# A nanobody against a BAH domain-containing protein

Target, a BAH domain-containing protein from Pentapetalae: MAKPKAPRRTLDSYTVKHINKTIRAGDCVLMRPSDQSKPSYVAKIDRIEADGRGANVKVHVRWYYRPEESIGGRRQFHGSKEVFLSDHFDVQSADTIEGKCTVHTFKSYTKLDAVGNEDFFCRFEYNSSTGAFDPDRVAVYVLQVRDALQP

Starting nanobody, numbered sequentially along its chain: QVQLVESGGGLVQAGDSLTLSCAASGRISSNFILGWFRQHPGKEREFVASIKVIDGTTYYADSVKGRFTISRDDVKNMVYLQMNSLKPEDTAVYYCAAWGYSSSSRAPITLQYWGQGTQVTVSS

Here is the predicted structure of the unmutated complex.
Amino acid sequence: MAKPKAPRRTLDSYTVKHINKTIRAGDCVLMRPSDQSKPSYVAKIDRIEADGRGANVKVHVRWYYRPEESIGGRRQFHGSKEVFLSDHFDVQSADTIEGKCTVHTFKSYTKLDAVGNEDFFCRFEYNSSTGAFDPDRVAVYVLQVRDALQP
Amino acid sequence: QVQLVESGGGLVQAGDSLTLSCAASGRISSNFILGWFRQHPGKEREFVASIKVIDGTTYYADSVKGRFTISRDDVKNMVYLQMNSLKPEDTAVYYCAAWGYSSSSRAPITLQYWGQGTQVTVSS
């Protein structure tokens, strides 16, 4: 019964049934947190794979970190919708995807007419082994991002 | 639950060496990173050095490369920071830290633990 399985295949796209959304490499997604009291995790899809039958679909992701998820925690200059593109790669079941989201550049984020629950922005890459940011976090930025600024 | 206790801080002169120690209690899983941060008077905490539990890979801030060495004794559950060629600019409170994710989590790093800090003062 235990014969070799066909190699897993890369998919160009996949429709996640429980949310009725199609995902593809390069998309950003919200993923179910292990603790339901926590906000959804944010990830960028690198590629989508399935078994030879097109089942057991998995996504290879690069995690975004919320400030609270990073070493050192949230600081006063972090925006409420800010996320950091990390060096932490992972493989997750596509079933954990709760929806699609958009991670904007900071410039694009400040131009939004309205910020939805699915909108985020990123201006730093985060090294999970050192806690360092690229570009280096400037100590002068104590300003709040757009969603904390009053009109 | 992990608890961290630093020791070995003190007052030294420029050019001296000093070894900081960090005793960890509790289980540290292989996906954890152990390290040192420091906080200069009136400034934010900054990274100094780290070591991955799983393979011993080390990382250093540019300001300490070649002078500081991080090491680990997994039998004793100890992390060390050897500080050589100390400068007045190294004066800070040094914190031991451990961070990683639990094996039951699919998440990014969600756990971090900090020591209470140990003062290092380098006089000119």

Every structure and binding outcome described here was computed rather than measured.

## CDR2 and CDR3 along the target's loops

K52D + S105Y made the nanobody less likely to bind, by the model. In CDR2, K52 had grazed target S129, whereas aspartate found no lasting partner. In CDR3, tyrosine rested against target S34, which serine had only brushed along with Y41. These small differences did not explain the decline, and the starting design remained the current lead.

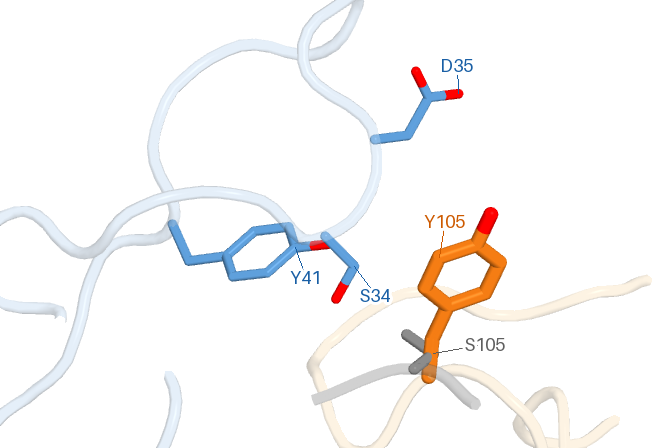
S105Y near target S34, D35 and Y41, with the old side chain gray, the new one orange and target residues blue. These views use one predicted model apiece and draw its polar contacts as dashes; some don't hold up in repeat predictions, and the text doesn't count them.

With W99S + R106I, binding became far less likely in the model. In CDR3, W99 had lain against target I71 and S129 and hydrogen-bonded to the S128 backbone. R106 had bonded to the backbone of target R32, despite their like charges, and touched Q92 and T96. No reliable complex emerged, perhaps because serine could not replace the broad indole ring.

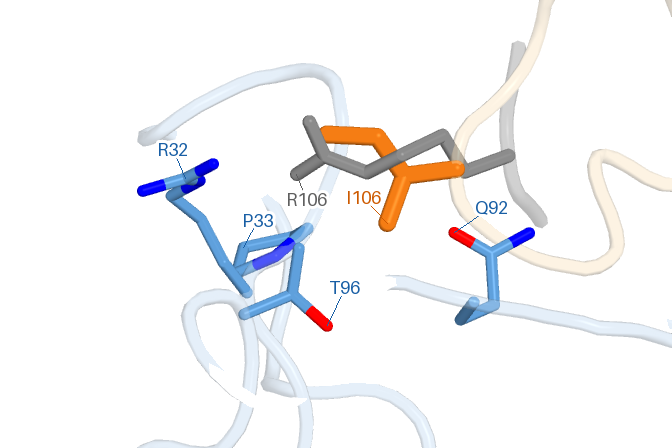
R106I beside target R32, P33, Q92 and T96.

## CDR3 at the target's aromatic patch

A107G + P108S + I109L was more likely to bind, by the model, and became the current lead. A107 had touched target Y41, and P108 the aromatic patch of Y41, W63 and Y65. Now the G107 backbone hydrogen-bonded to target S34 and Y41, and the S108 backbone to Y41. L109 covered the patch and target E69, where isoleucine had only skimmed the edge. Binder Y101 also gained hydrogen bonds to target D87. A more flexible loop may have allowed this arrangement.

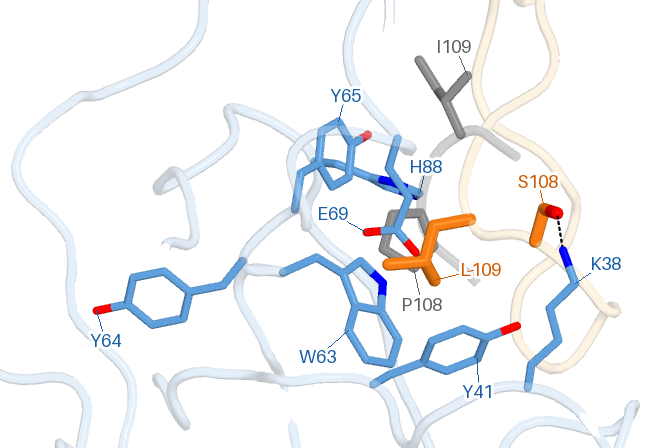
I109L and P108S among target Y41, W63, Y65 and E69.

## CDR2 at target S129 and T130

The model rated S50Q + Y59F + S108L much less likely to bind. In the current lead, S50 of CDR2 hydrogen-bonded to the target's S129 backbone, and Y59 lay against S129 and T130. The variant could not be placed with confidence. Bulkier residues at 50 and 108 may have crowded the target.

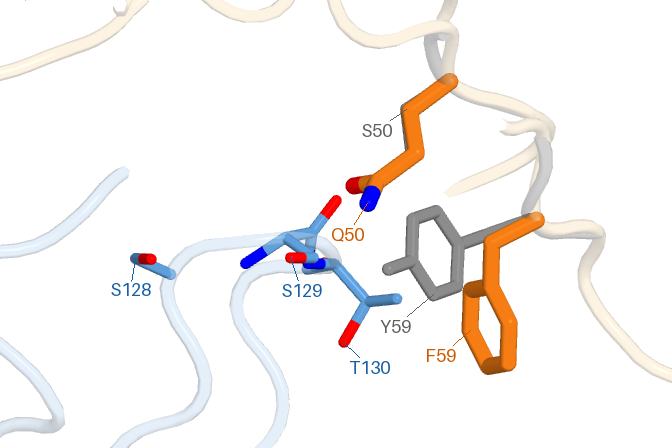
Y59F and S50Q, overlaid on the earlier pose, near target S128, S129 and T130.

Y59L + S105N was also far less likely to bind, by the model. Leucine scarcely reached target S129 and T130, suggesting that a flat ring suited this loop better. N105 lost serine's backbone hydrogen bond to target S34 and merely grazed Q92. The nanobody moved, breaking the bonds from its S50 to target S129 and from its Y101 to target D87.

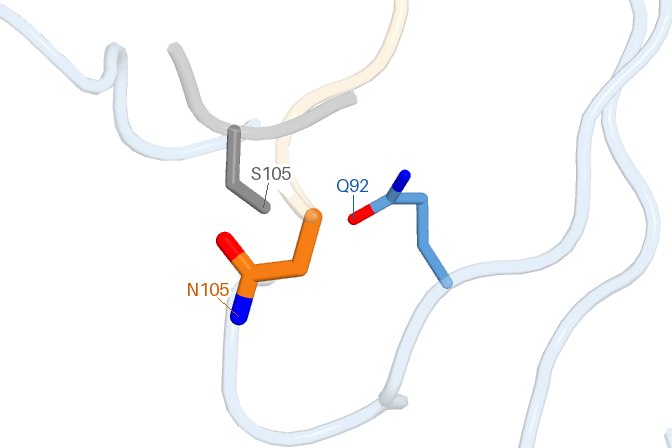
S105N beside target Q92.

## Target E69, D90 and their surroundings

K52R + Y101R + S103T yielded a design more likely to bind, by the model, and took over as the current lead. Y101 had hydrogen-bonded to target D87 and S128 and touched H88. In a shifted pose, R101 lay against target Y41, W63, Y65 and H88, bonded to the Y64 backbone and formed a salt bridge with E69. Arginine's flat, positive tip is well suited to aromatic rings beside an acid.

T103 hydrogen-bonded to target D90 and touched Q92, where serine had no stable partner, while R52 stayed as peripheral as lysine. Binder L109 withdrew from the patch, and the S108 backbone paired with that of target R32 and S34. The contacts pointed to R101 and T103, although neither was tested alone.

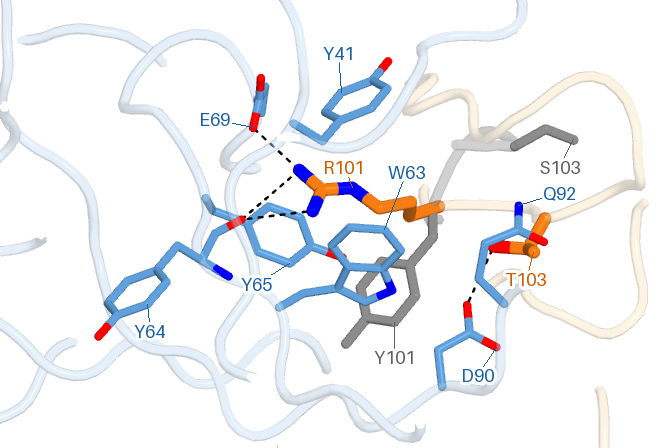
Y101R and S103T among target Y41, W63, Y65, E69, D90 and Q92, with the old binder overlaid on the new pose.

S50G + Y59F + S108D left the nanobody far less likely to bind in the model. Glycine lacked the hydroxyl to bond with target S129, and F59 touched only T130. D108 exchanged serine's backbone pairing and aromatic contacts for a salt bridge with target K38, but sat near the like-charged E69. As the complex rearranged, binder R101 left target Y41, W63 and Y64 and paired with D87. The new salt bridges apparently did not compensate.

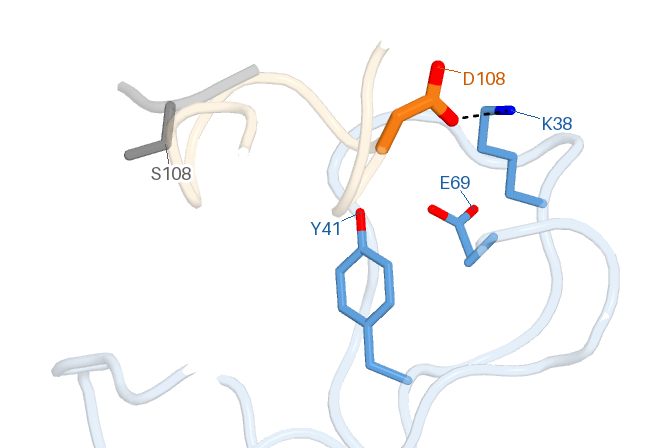
S108D near target K38, Y41 and E69, with the old binder overlaid on the new pose.

## CDR3 beside target R32 to S34

By the model, S50G + S105Q + R106L was much less likely to bind. Q105 gained a backbone hydrogen bond to target S34, where serine had only brushed R32 and T96, and L106 was as marginal as arginine had become. Glycine again lost the bond to target S129, and binder R101 slid away from target Y41, W63 and Y64. That both S50G variants did this suggested that the serine helped hold the pose.

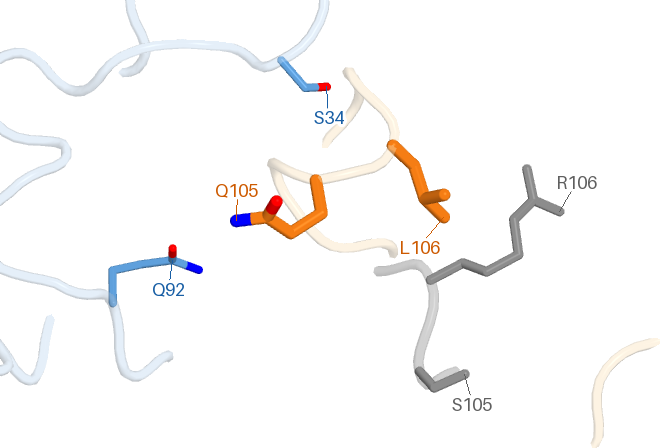
R106L and S105Q near target S34 and Q92, with the old binder overlaid on the new pose.

I33S + R106G + S108K proved far less likely to bind, by the model. In CDR1, I33 had rested on target S129, which the smaller serine hardly reached. G106 remained marginal. K108 gave up the backbone pairing with target R32 and S34 and only skimmed Y41 and H88. Binder R101 was again displaced, possibly because lysine competed for its space.

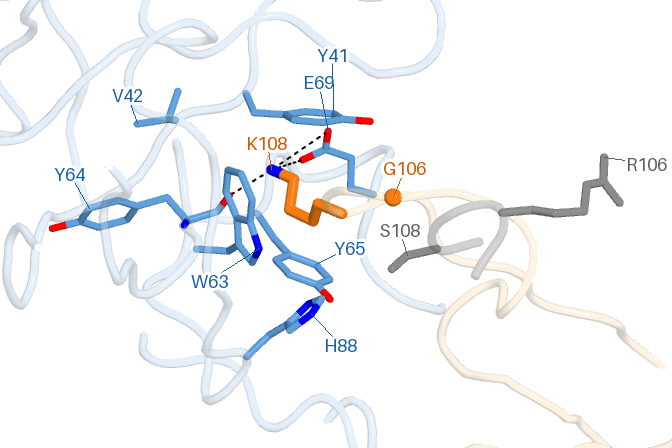
S108K and R106G, with target Y41, W63, Y65, E69 and H88 and the old binder overlaid on the new pose.

## CDR3 around target Y41 and Y65

The model judged R101V + G107A + L109Y much less likely to bind. Valine, short and uncharged, touched target S128 in place of arginine's whole network. A107, like glycine, made only glancing contact, while Y109 reached target Y65 and S128, which the loosely engaged leucine had not. In the altered pose, binder T103 and S104 lost their hydrogen bonds to target D90 and Q92, respectively.

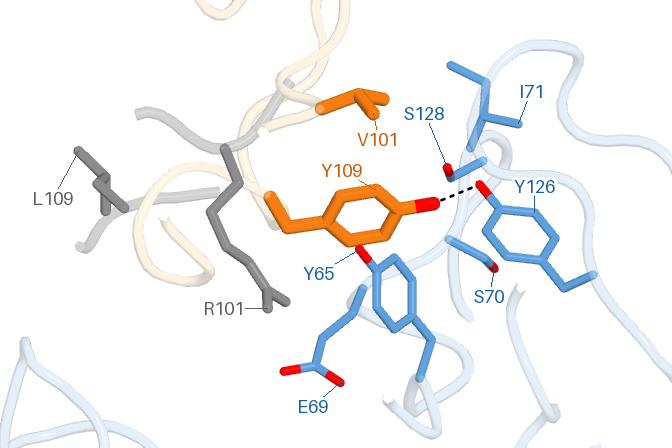
R101V and L109Y near target Y65, E69 and S128, with the old binder overlaid on the new pose.

T110Q + L111E was more likely to bind, by the model, and became the current lead. Q110 kept threonine's backbone hydrogen bond to target Y41 and its contacts with Y41 and E69. The longer amide side chain also lay against target Y65 and hydrogen-bonded to it. Neither leucine nor glutamate at 111 engaged the target steadily, so glutamine was the more plausible source of the gain.

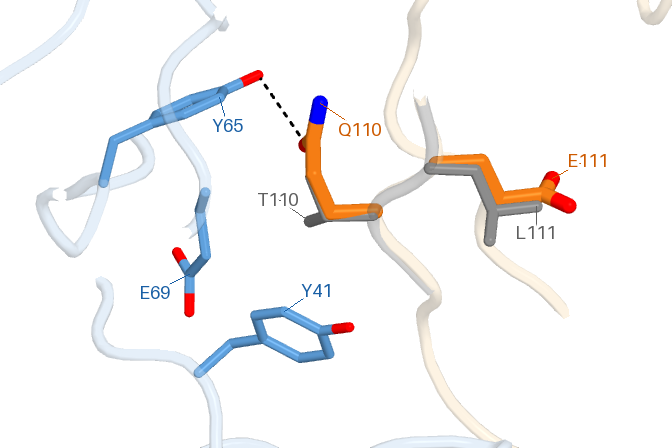
T110Q and L111E, with target Y41, Y65 and E69.

For W99F + R101Q + S108L, the model found binding far less likely. It gave no dependable complex. Phenylalanine lacked the ring NH with which tryptophan could bond to target S128, glutamine lacked the charge to pair with target E69, and leucine added bulk beside the patch. Any of these could have been responsible.

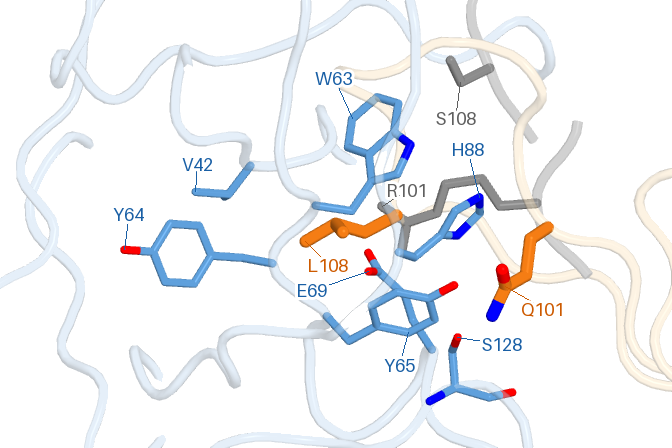
S108L and R101Q, overlaid on the earlier pose, among target W63, Y65, E69 and H88.

S108P + L109P was less likely to bind, by the model. P108 lay against target Y41, W63, Y65 and E69, and P109 met Y65, where leucine had only brushed nearby residues. However, proline has no backbone NH, and the pairing of position 108 with target R32 and S34 disappeared. Binder R101 left target Y41, W63 and Y64, suggesting that the stiffened loop had taken its place.

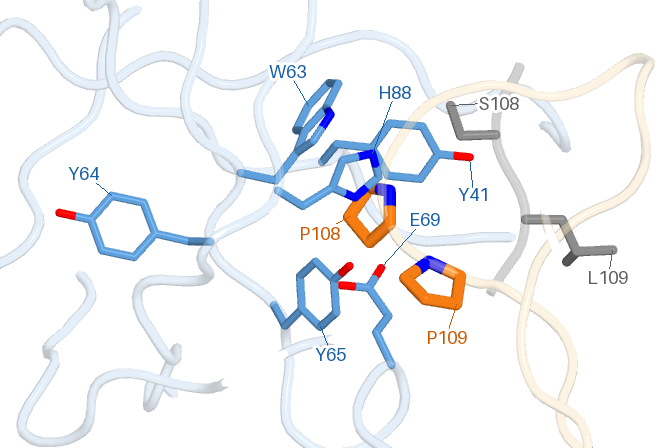
S108P and L109P among target Y41, W63, Y65 and E69, with the old binder overlaid on the new pose.

## Target I71, S129 and the aromatic patch

W99I + L109I + Q112L made binding much less likely in the model. I99 and L112 still touched target I71, but their hydrocarbon side chains could not reproduce the hydrogen bonds from W99 to the target's S128 backbone and from Q112 to its S70 backbone. The nanobody repositioned, with I109 occupying the aromatic patch and R101 turning toward target S128.

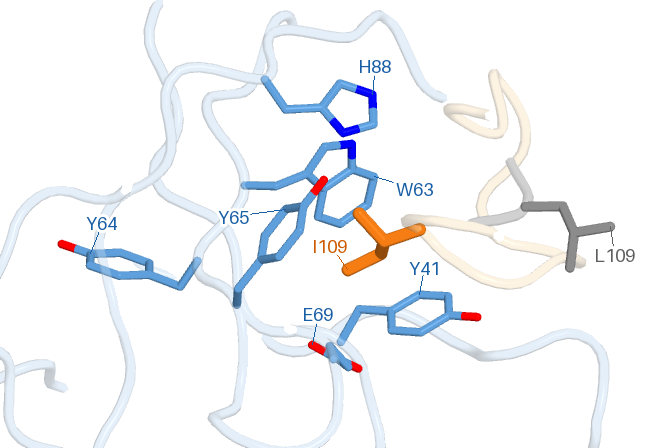
L109I against target Y41, W63 and Y65, with the old binder overlaid on the new pose.

I33P + R101Y was far less likely to bind, by the model. No trustworthy placement was found. Tyrosine could not keep arginine's salt bridge with target E69, but earlier designs had accommodated it. Proline may therefore have contributed, by distorting CDR1 where I33 had met target S129.

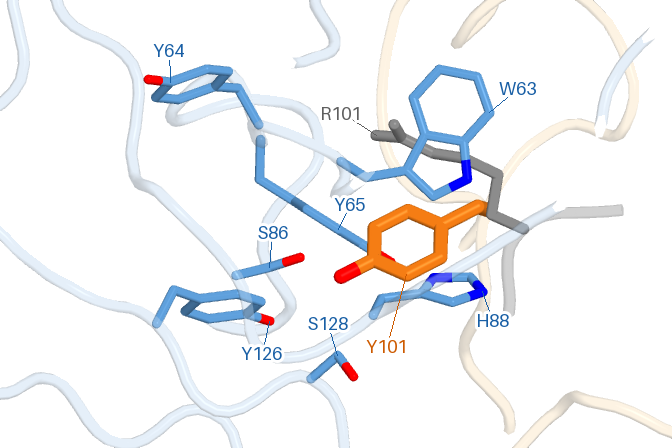
R101Y, overlaid on the earlier pose, among target W63, Y65, H88 and S128.

## The interface as a whole

The best design carried K52R + Y101R + S103T + A107G + P108S + I109L + T110Q + L111E. By the model, it was far more likely to bind than the starting nanobody, and its interface was predicted with confidence.

Its sequence: QVQLVESGGGLVQAGDSLTLSCAASGRISSNFILGWFRQHPGKEREFVASIRVIDGTTYYADSVKGRFTISRDDVKNMVYLQMNSLKPEDTAVYYCAAWGRSTSSRGSLQEQYWGQGTQVTVSS

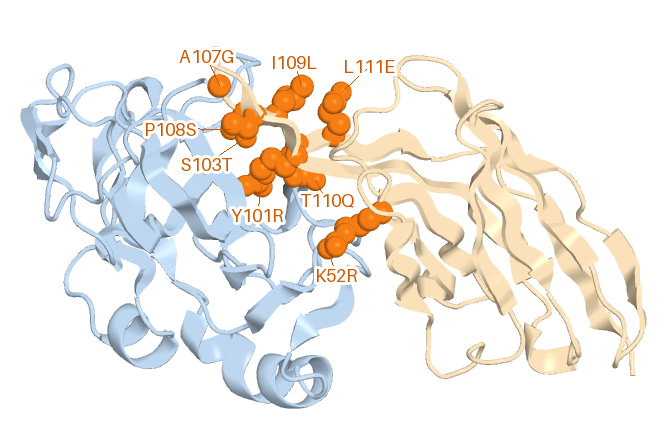
The whole final complex, with the target pale blue, the binder pale orange and side chains that differ from the start as orange spheres.

Because substitutions always came in groups, the preferences at single positions remained inferences. At the target's Y41, W63, Y65 and E69, the predictions favored arginine at binder position 101, supported by a small serine at 108 with its backbone free to pair, and glutamine at 110. Threonine at 103 suited target D90 and Q92.

At target S128 to T130, they favored keeping binder I33, the hydroxyl of S50 and the rings of Y59 and W99. Framework F47 met target T130, F37 and W114 covered target I71, and E44 paired with target R75. Binder Q112 supplied an amide for the target's S70 backbone.

The predictions argued against bulky or charged residues at 108, prolines at 108 and 109 together, and the loss of side chains that hydrogen-bond to the target's backbone. Above all, new contacts did not pay off when they came at the cost of R101's place on the aromatic patch.